At the centre of this binding site sits a phenylalanine, held in a loop between glycines and surrounded by hydrophobic strand residues. It belongs to a bacterial DUF1905 domain-containing protein, the target. The binder is a nanobody.

Target sequence: MQTSSSHEAHSFGFTGEVWRWESEKASWFFVTLPIETAEQIRFFFPLRRGFGSIPVQVQIGSSCWKTSIFPDKKSGSFILPLKAPVRTKEGFGEGDDISVEVTVSP

Starting binder sequence: EVQLVESGGGLVQTGDSLRLSCAASGSTSGILAMAWFRQAPGKQRELVARVFGDGLASYADFAKVRFTISRDTAKQTVYLQMSSLRPEDTAVYYCAVHKDLKDYWGQGTQVTVSS

Co-folded model of the target and the binder:
């Protein structure tokens, strides 16, 4: 099962609600991947070291960029950080539902 | 490049407290997360605690009650406050940051907890 074709990129689409965490100095914005999406990602990309983070390419609307998703113990899934330039360009914020495509490459 | 300098390790007794510090320098813009890991002799390196931003923290189960991670963003420094230390906490403690899809690691600081 661990052939060279199993190392090809995999894309996962989902919708999620943007949530915010704020400190005295800054706000951070995230979307949590659905647990089913997280299970698929773990099945196809099971090896994790360091932070347990997974590098991804993300597509939301017309924006495409690279970041990492991080394991989140509370949800049992991953959280995806949403940087300010993307939020501004695509016009979403806390409480909005967004359609997201993440692409994982080995 | 990000450079990480840990401090605060040492030899302490069971029940003592210790505060580890890690200062990040160099290209520190775009740091997404900072963390502490530890590695005991003969064991794999394991996450102790991780923080996003100024304080969105998550902890390993063994650390949840006794350890607190915090970050001073003005100083680009992450701390690990350790209390009620036990001999099984003996390890090299590593500071780490995640930036630009890469993990950066400090050299580690030894914590030794005697009976």
């Amino acid at each position: 099962m661990q052939t060279s074709s199993s190392h090809e990129a995999h894309s996962f689409g989902f919708t999620g609600e943007v949530w915010r965490w704020e400190s005295e100095k800054a706000s951070w914005f995230f979307v949590t991947l659905p647990i089913e999406t997280a299970e698929q990602i773990r099945f196809f990309f099971p090896l994790r070291r360091g932070f347990g983070s997974i590098p991804v390419q993300v597509q939301i609307g017309s924006s495409c960029w690279k970041t990492s998703i991080f394991p989140d113990k509370k949800s049992g899934s991953f959280i995806l950080p949403l940087k300010a330039p993307v939020r501004t360009k695509e016009g979403f914020g806390e409480g909005d539902d967004i359609s997201v495509e993440v692409t994982v490459s080995p | 490049e990000v450079q990480l300098v840990e401090s605060g390790g040492g030899l302490v007794q069971t029940g003592d407290s210790l505060r580890l510090s890690c200062a990040a320098s160099g290209s520190t813009s775009g740091i997404l997360a900072m963390a502490w890991f530890r590695q005991a002799p003969g064991k794999q390196r394991e996450l102790v605690a991780r923080v996003f931003g100024d304080g969105l923290a998550s902890y390993a189960d063994f650390a949840k009650v006794r350890f607190t991670i915090s970050r001073d963003t003005a100083k680009q420094t992450v701390y690990l406050q350790m209390s009620s230390l036990r001999p099984e906490d003996t390890a090299v403690y590593y500071c780490a940051v995640h930036k630009d899809l890469k993990d950066y690691w400090g050299q580690g600081t030894q914590v030794t907890v005697s009976s």

Both chains are numbered sequentially from their first residue, so binder numbers do not follow an antibody scheme. The central phenylalanine is the target's F51. In the starting design it was touched by the binder's A35, F37, R50, A96, H98 and D103. Nearby, binder residues F52 and L56 covered a greasy patch that included the target's W19, W21, F30, F70 and I79. At the edges, binder D61 formed a salt bridge with target K73, and the side chain of binder R50 hydrogen-bonded to the backbone of target P71.

The structures and the effects on binding described here are a model's reasonable guesses, not laboratory measurements. Each candidate was compared with the current lead, which at first was the starting design.

## F52I with D54E

Two CDR2 mutations came together. Binder F52 touched target F30, F70 and I79, while binder D54 contacted and hydrogen-bonded to target S23. Following F52I and D54E, this binder was predicted to bind the target far more tightly, and it became the current lead. I52 kept all three of F52's contacts. E54 left S23 and lay against target W21, A26 and W28, and binder A33 gained contact with F70. Glutamate's longer side chain probably helped it reach the tryptophans, but the pair's benefit could not be divided between the two mutations.

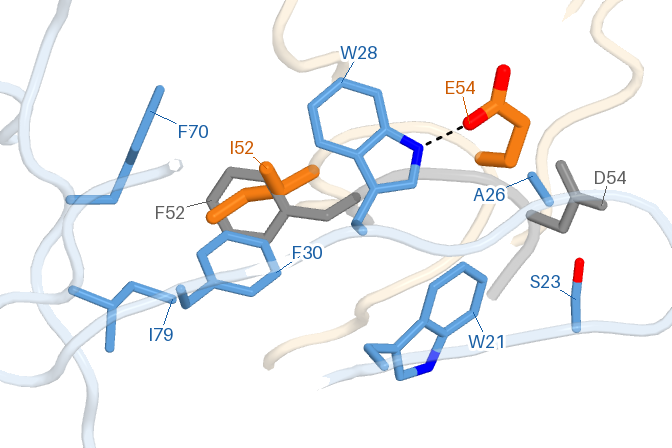
Close-up of F52I and D54E, with the old side chains in gray, the new ones in orange and target residues, including W21, S23, W28 and F30, in blue. Here and below, any dashes link polar atoms that lie close in one sampled model; the text goes by what most predictions agree on, which may be fewer bonds.

## L56F

Binder L56, also in CDR2, touched target W21 and F30. Now, when it came to L56F, binding to the target was predicted to get better, and the candidate became the current lead. F56 reached W19, W21, F30 and I79. Its neighbor I52 gained contact with W28 and gave up I79. The likely reason is that a larger, aromatic side chain covered more of this hydrophobic, tryptophan-rich surface.

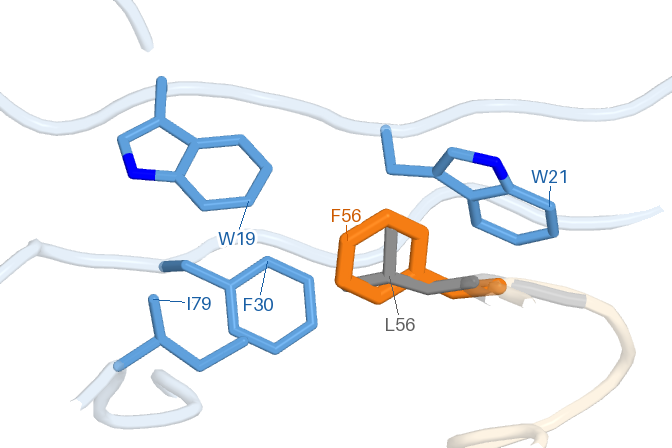
Close-up of L56F beside target W19, W21, F30 and I79.

## I52F

This mutation put phenylalanine back at position 52, now alongside E54 and F56. Binder I52 touched target W28, F30 and F70. Once the I52F variant was considered, binding was expected to decrease greatly relative to the current lead, which was kept. F52 touched the same three residues, so its own contacts do not explain the drop. Around it, however, A33 lost F70, and E54 lost A26 and its hydrogen bond to W28, turning to S23 and K25 instead. The bulkier ring may have disturbed these neighbors.

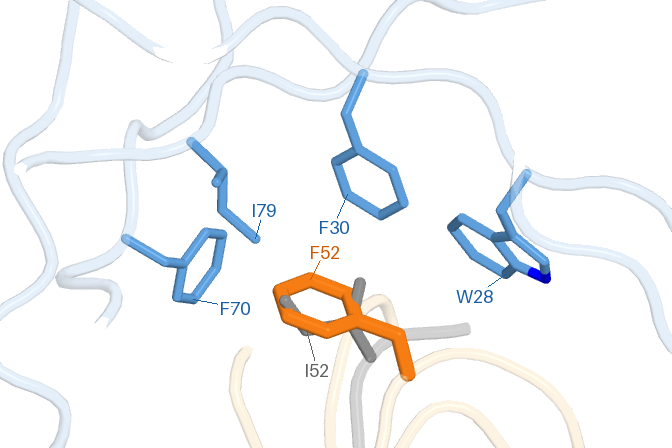
Close-up of I52F beside target W28, F30, F70 and I79.

## G53S with L101R

Binder G53, in CDR2, came only marginally near target W28. Binder L101, in CDR3, touched target P55, K66 and T67. Incorporating G53S and L101R was predicted to reduce affinity sharply, so the current lead stood. S53 made fuller contact with W28, and R101 kept all of L101's contacts but brought its positive charge close to that of K66. Elsewhere R50 lost F70, I52 lost W28 and E54 lost A26. Repulsion between like charges is a plausible contributor, though the two mutations were not separated.

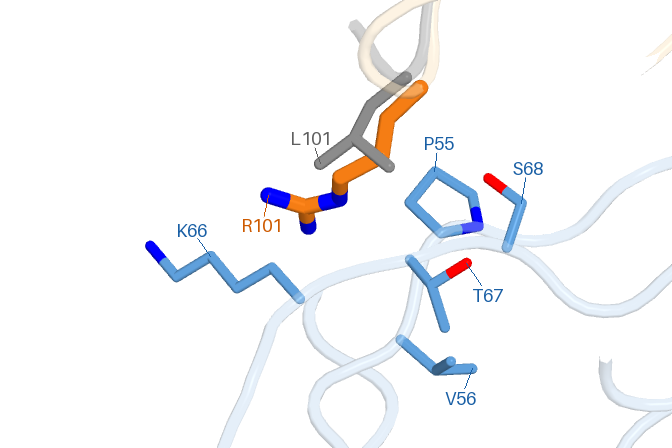
Close-up of L101R beside target P55, V56, K66, T67 and S68.

## G55F

Binder G55 sat between E54 and F56, only just within reach of target W21. Following G55F, this binder was predicted to bind the target far less tightly, and the current lead was retained. F55 itself gained contacts with W21, S23, K25 and A26. In exchange, I52 lost W28, and E54 lost both A26 and its hydrogen bond to W28. A large side chain in place of none probably pushed the neighboring residues out of their arrangement.

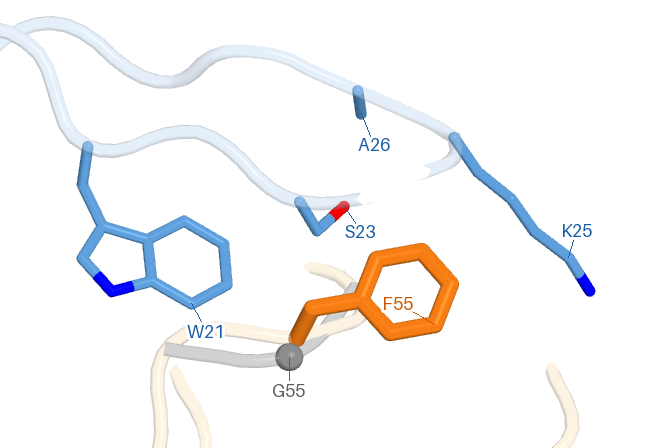
Close-up of G55F beside target W21, S23, K25 and A26.

## G55N

The same glycine, with its slight approach to target W21, was next replaced by a smaller, polar residue. Now, when it came to G55N, binding to the target was predicted to get much worse, and the current lead did not change. N55 hydrogen-bonded to W21 through its own backbone and made a further hydrogen bond to that residue. Yet I52 again lost W28, and E54 again lost A26 and its bond to W28. Even a modest side chain here seemed to cost more than its new bonds returned.

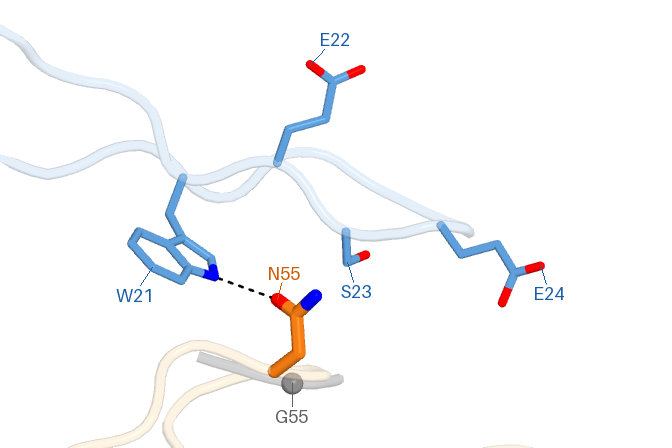
Close-up of G55N beside target W21, E22, S23 and E24.

## D103E

Binder D103, in CDR3, rested against target F51. Once the D103E variant was considered, binding was expected to decrease relative to the current lead, which was carried forward. E103 touched G50 as well as F51, and its side chain hydrogen-bonded to the backbone of F51. Meanwhile, binder H98 lost its packing against S68. The charge was unchanged, so the extra length may have been what unsettled this tightly filled area.

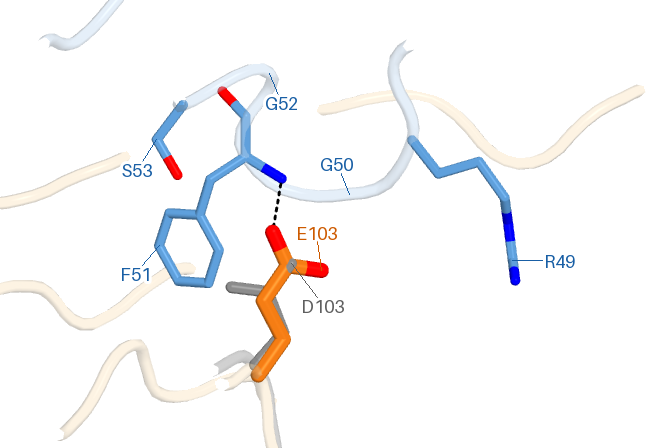
Close-up of D103E beside target R49, G50, F51, G52 and S53.

## G53E

Here G53, with its marginal approach to target W28, was changed alone. Incorporating G53E was predicted to reduce affinity, and the current lead remained in place. E53 did make contact with W28, but L32 and I52 both lost that tryptophan and E54 lost A26. The new side chain probably competed with its neighbors for the same surface, and it set a second negative charge beside E54.

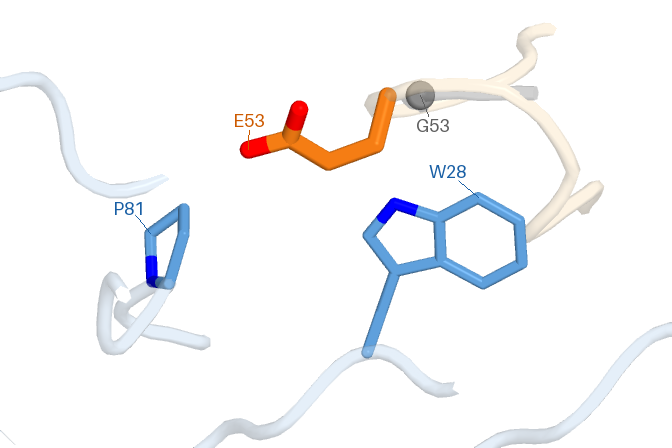
Close-up of G53E beside target W28 and P81.

## A33L with H98F

Binder A33, in CDR1, touched target F51 and F70. Binder H98, in CDR3, touched F51, S68 and F70 and hydrogen-bonded to S68. Following A33L and H98F, this binder was predicted to bind the target far less tightly, so the current lead was kept. The model could not place the candidate reliably, leaving no new contacts to interpret. Phenylalanine's side chain cannot form histidine's hydrogen bond, which may have mattered, but the added bulk at position 33 could equally be responsible.

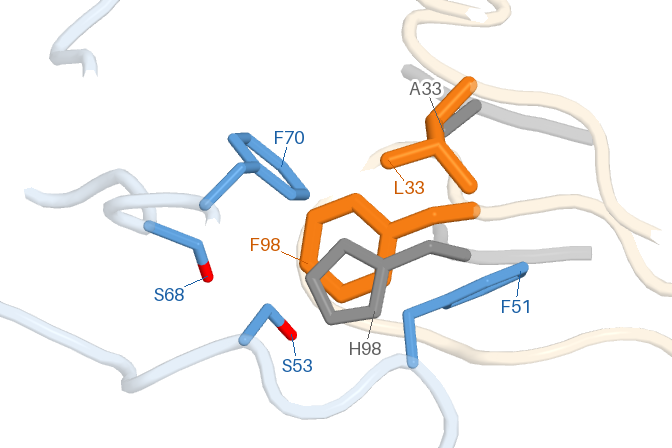
Close-up of A33L and H98F beside target F51, S53, S68 and F70.

## L32P

Binder L32, in CDR1, lay against target W28 and F70. Now, when it came to L32P, binding to the target was predicted to get much worse, and the current lead was unchanged. No trustworthy placement emerged, so the new contacts are unknown. Proline is smaller than leucine and stiffens the backbone, which may have cost both hydrophobic cover and the loop's shape.

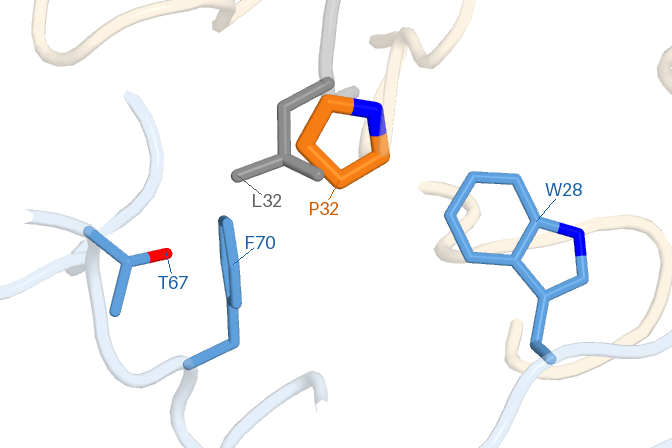
Close-up of L32P beside target W28, T67 and F70.

## D103N

Binder D103, in contact with target F51, was now exchanged for a residue of nearly equal size but no charge. Once the D103N variant was considered, binding was expected to decrease greatly relative to the current lead, which stayed. N103 still touched F51, and the only listed loss was distant, between I52 and W28. These contacts explain little. The missing negative charge is the most obvious suspect.

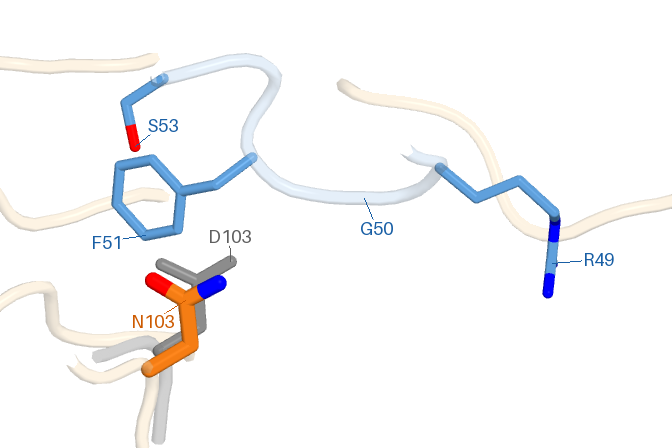
Close-up of D103N beside target R49, G50, F51 and S53.

## L32F with M34Q

Binder L32 touched target W28 and F70, while binder M34 made only a glancing approach to F51. Incorporating L32F and M34Q was predicted to reduce affinity sharply, and the current lead held its place. The binding arrangement could not be modelled with confidence. A larger ring at 32 or a polar group at 34 might have upset the packing, but the result cannot be assigned to either.

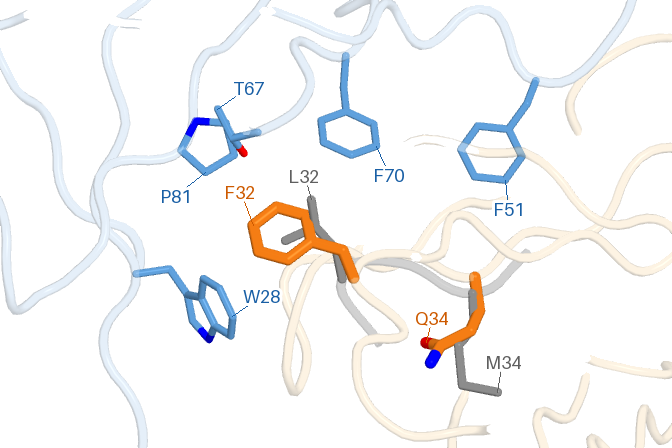
Close-up of L32F and M34Q beside target W28, F51, T67, F70 and P81.

## A33F with G55R

Binder A33 touched target F51 and F70, and binder G55 came just near W21. Following A33F and G55R, this binder was predicted to bind the target far less tightly, leaving the current lead as it was. Again there was no dependable model of the contacts. Both mutations replaced a very small residue with a large one, so crowding is a reasonable guess, with the shares unknown.

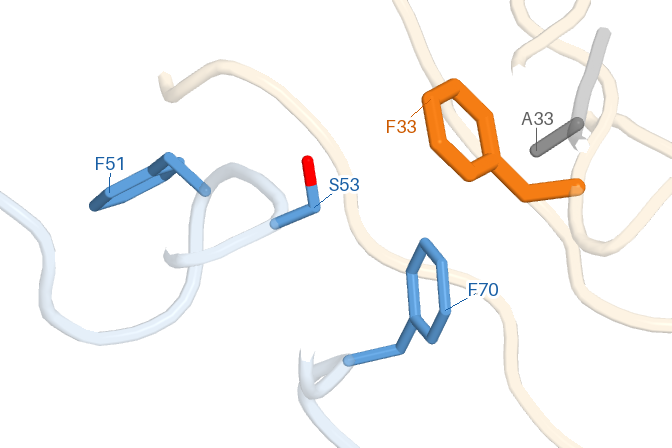
Close-up of A33F beside target F51, S53 and F70.

## I52T with A96P

Binder I52 covered target W28, F30 and F70, and binder A96, in CDR3, touched F51. Now, when it came to I52T and A96P, binding to the target was predicted to get much worse, and the current lead was kept. The new contacts could not be established. Threonine is more polar than isoleucine and suits a greasy patch less well, while proline may have strained CDR3. Either could have contributed.

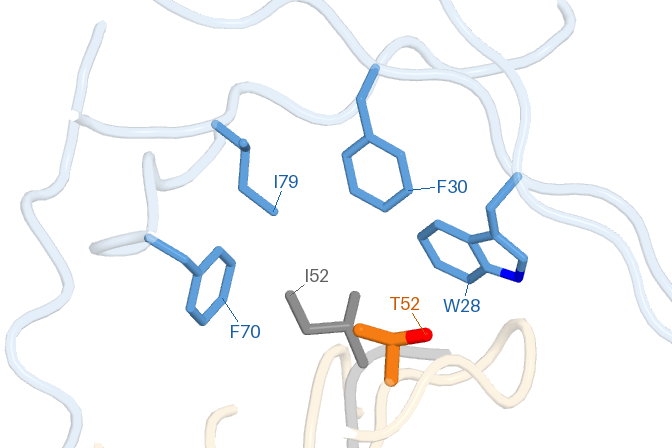
Close-up of I52T, laid onto the earlier design's pose, beside target W28, F30, F70 and I79.

## F56D

Binder F56 lay across target W19, W21, F30 and I79. Once the F56D variant was considered, binding was expected to decrease greatly relative to the current lead, which was retained. The model offered no reliable arrangement for D56. A small, charged side chain would be poorly matched to a surface of aromatic and aliphatic residues, which is the probable reason.

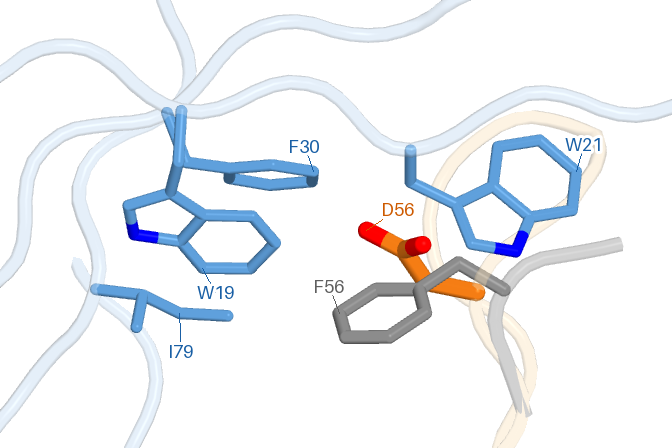
Close-up of F56D, laid onto the earlier design's pose, beside target W19, W21, F30 and I79.

## L101Q

Binder L101 touched target P55, K66 and T67. Incorporating L101Q was predicted to boost affinity, and this candidate became the current lead. Q101 kept P55 and T67, gave up K66, and its side chain hydrogen-bonded to the backbone of V56 and T67. Glutamine is polar but uncharged, so it could probably gain these bonds without repelling the nearby lysine.

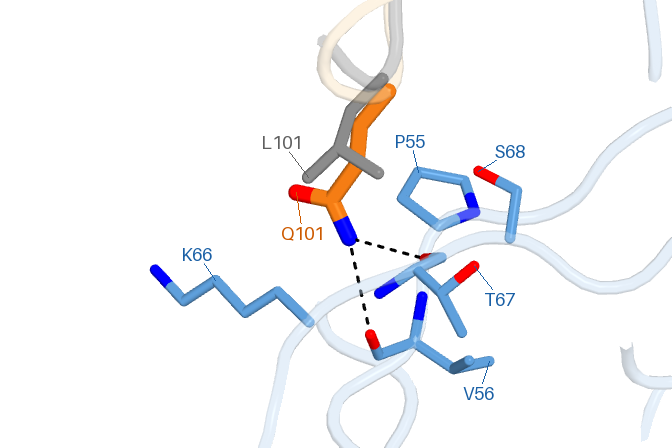
Close-up of L101Q beside target P55, V56, K66, T67 and S68.

## The best design and what this target wants

The best design overall was the last candidate, carrying F52I, D54E, L56F and L101Q. It was predicted to bind far more tightly than the starting design.

Final binder sequence: EVQLVESGGGLVQTGDSLRLSCAASGSTSGILAMAWFRQAPGKQRELVARVIGEGFASYADFAKVRFTISRDTAKQTVYLQMSSLRPEDTAVYYCAVHKDQKDYWGQGTQVTVSS

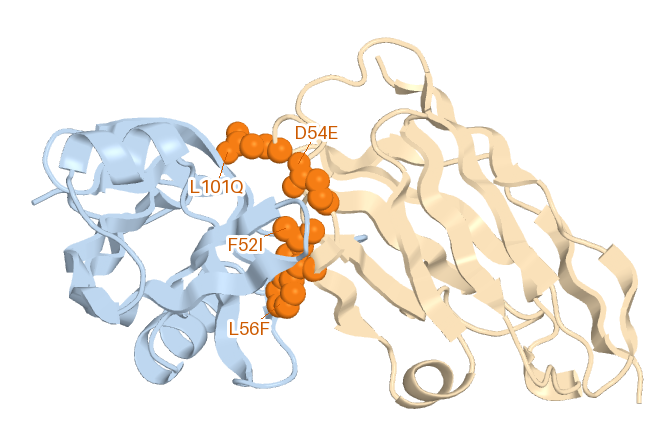
The whole final complex, with the target in pale blue, the binder in pale orange and the side chains that differ from the start as orange spheres.

For the hydrophobic strands, the predictions favored a broad aromatic at binder position 56, where phenylalanine surpassed leucine and aspartate failed badly. Beside it, they favored isoleucine at 52 over phenylalanine in the improved background; threonine also fared poorly, but together with A96P. Glutamate at 54 accompanied a large gain, although it arrived with F52I.

Glycine was favored at 53 and 55. Every substitution there scored worse, even when it added contacts, though G53S and G55R were tried only alongside other mutations. Leucine at 32 and alanine at 33 also looked worth keeping, with the evidence at 33 coming only from paired changes.

Around target F51, the predictions favored aspartate at 103, with both its charge and its short length. Histidine at 98 offered contact and hydrogen bonding, but its replacement was never tested alone. Near target K66, position 101 suited a neutral, polar side chain able to bond to the backbone; a positive charge there looked risky. R50 and D61 kept their polar links to P71 and K73 and were never varied.

The broadest lesson is that a new contact was no guarantee of tighter predicted binding: it had to leave the neighboring contacts intact.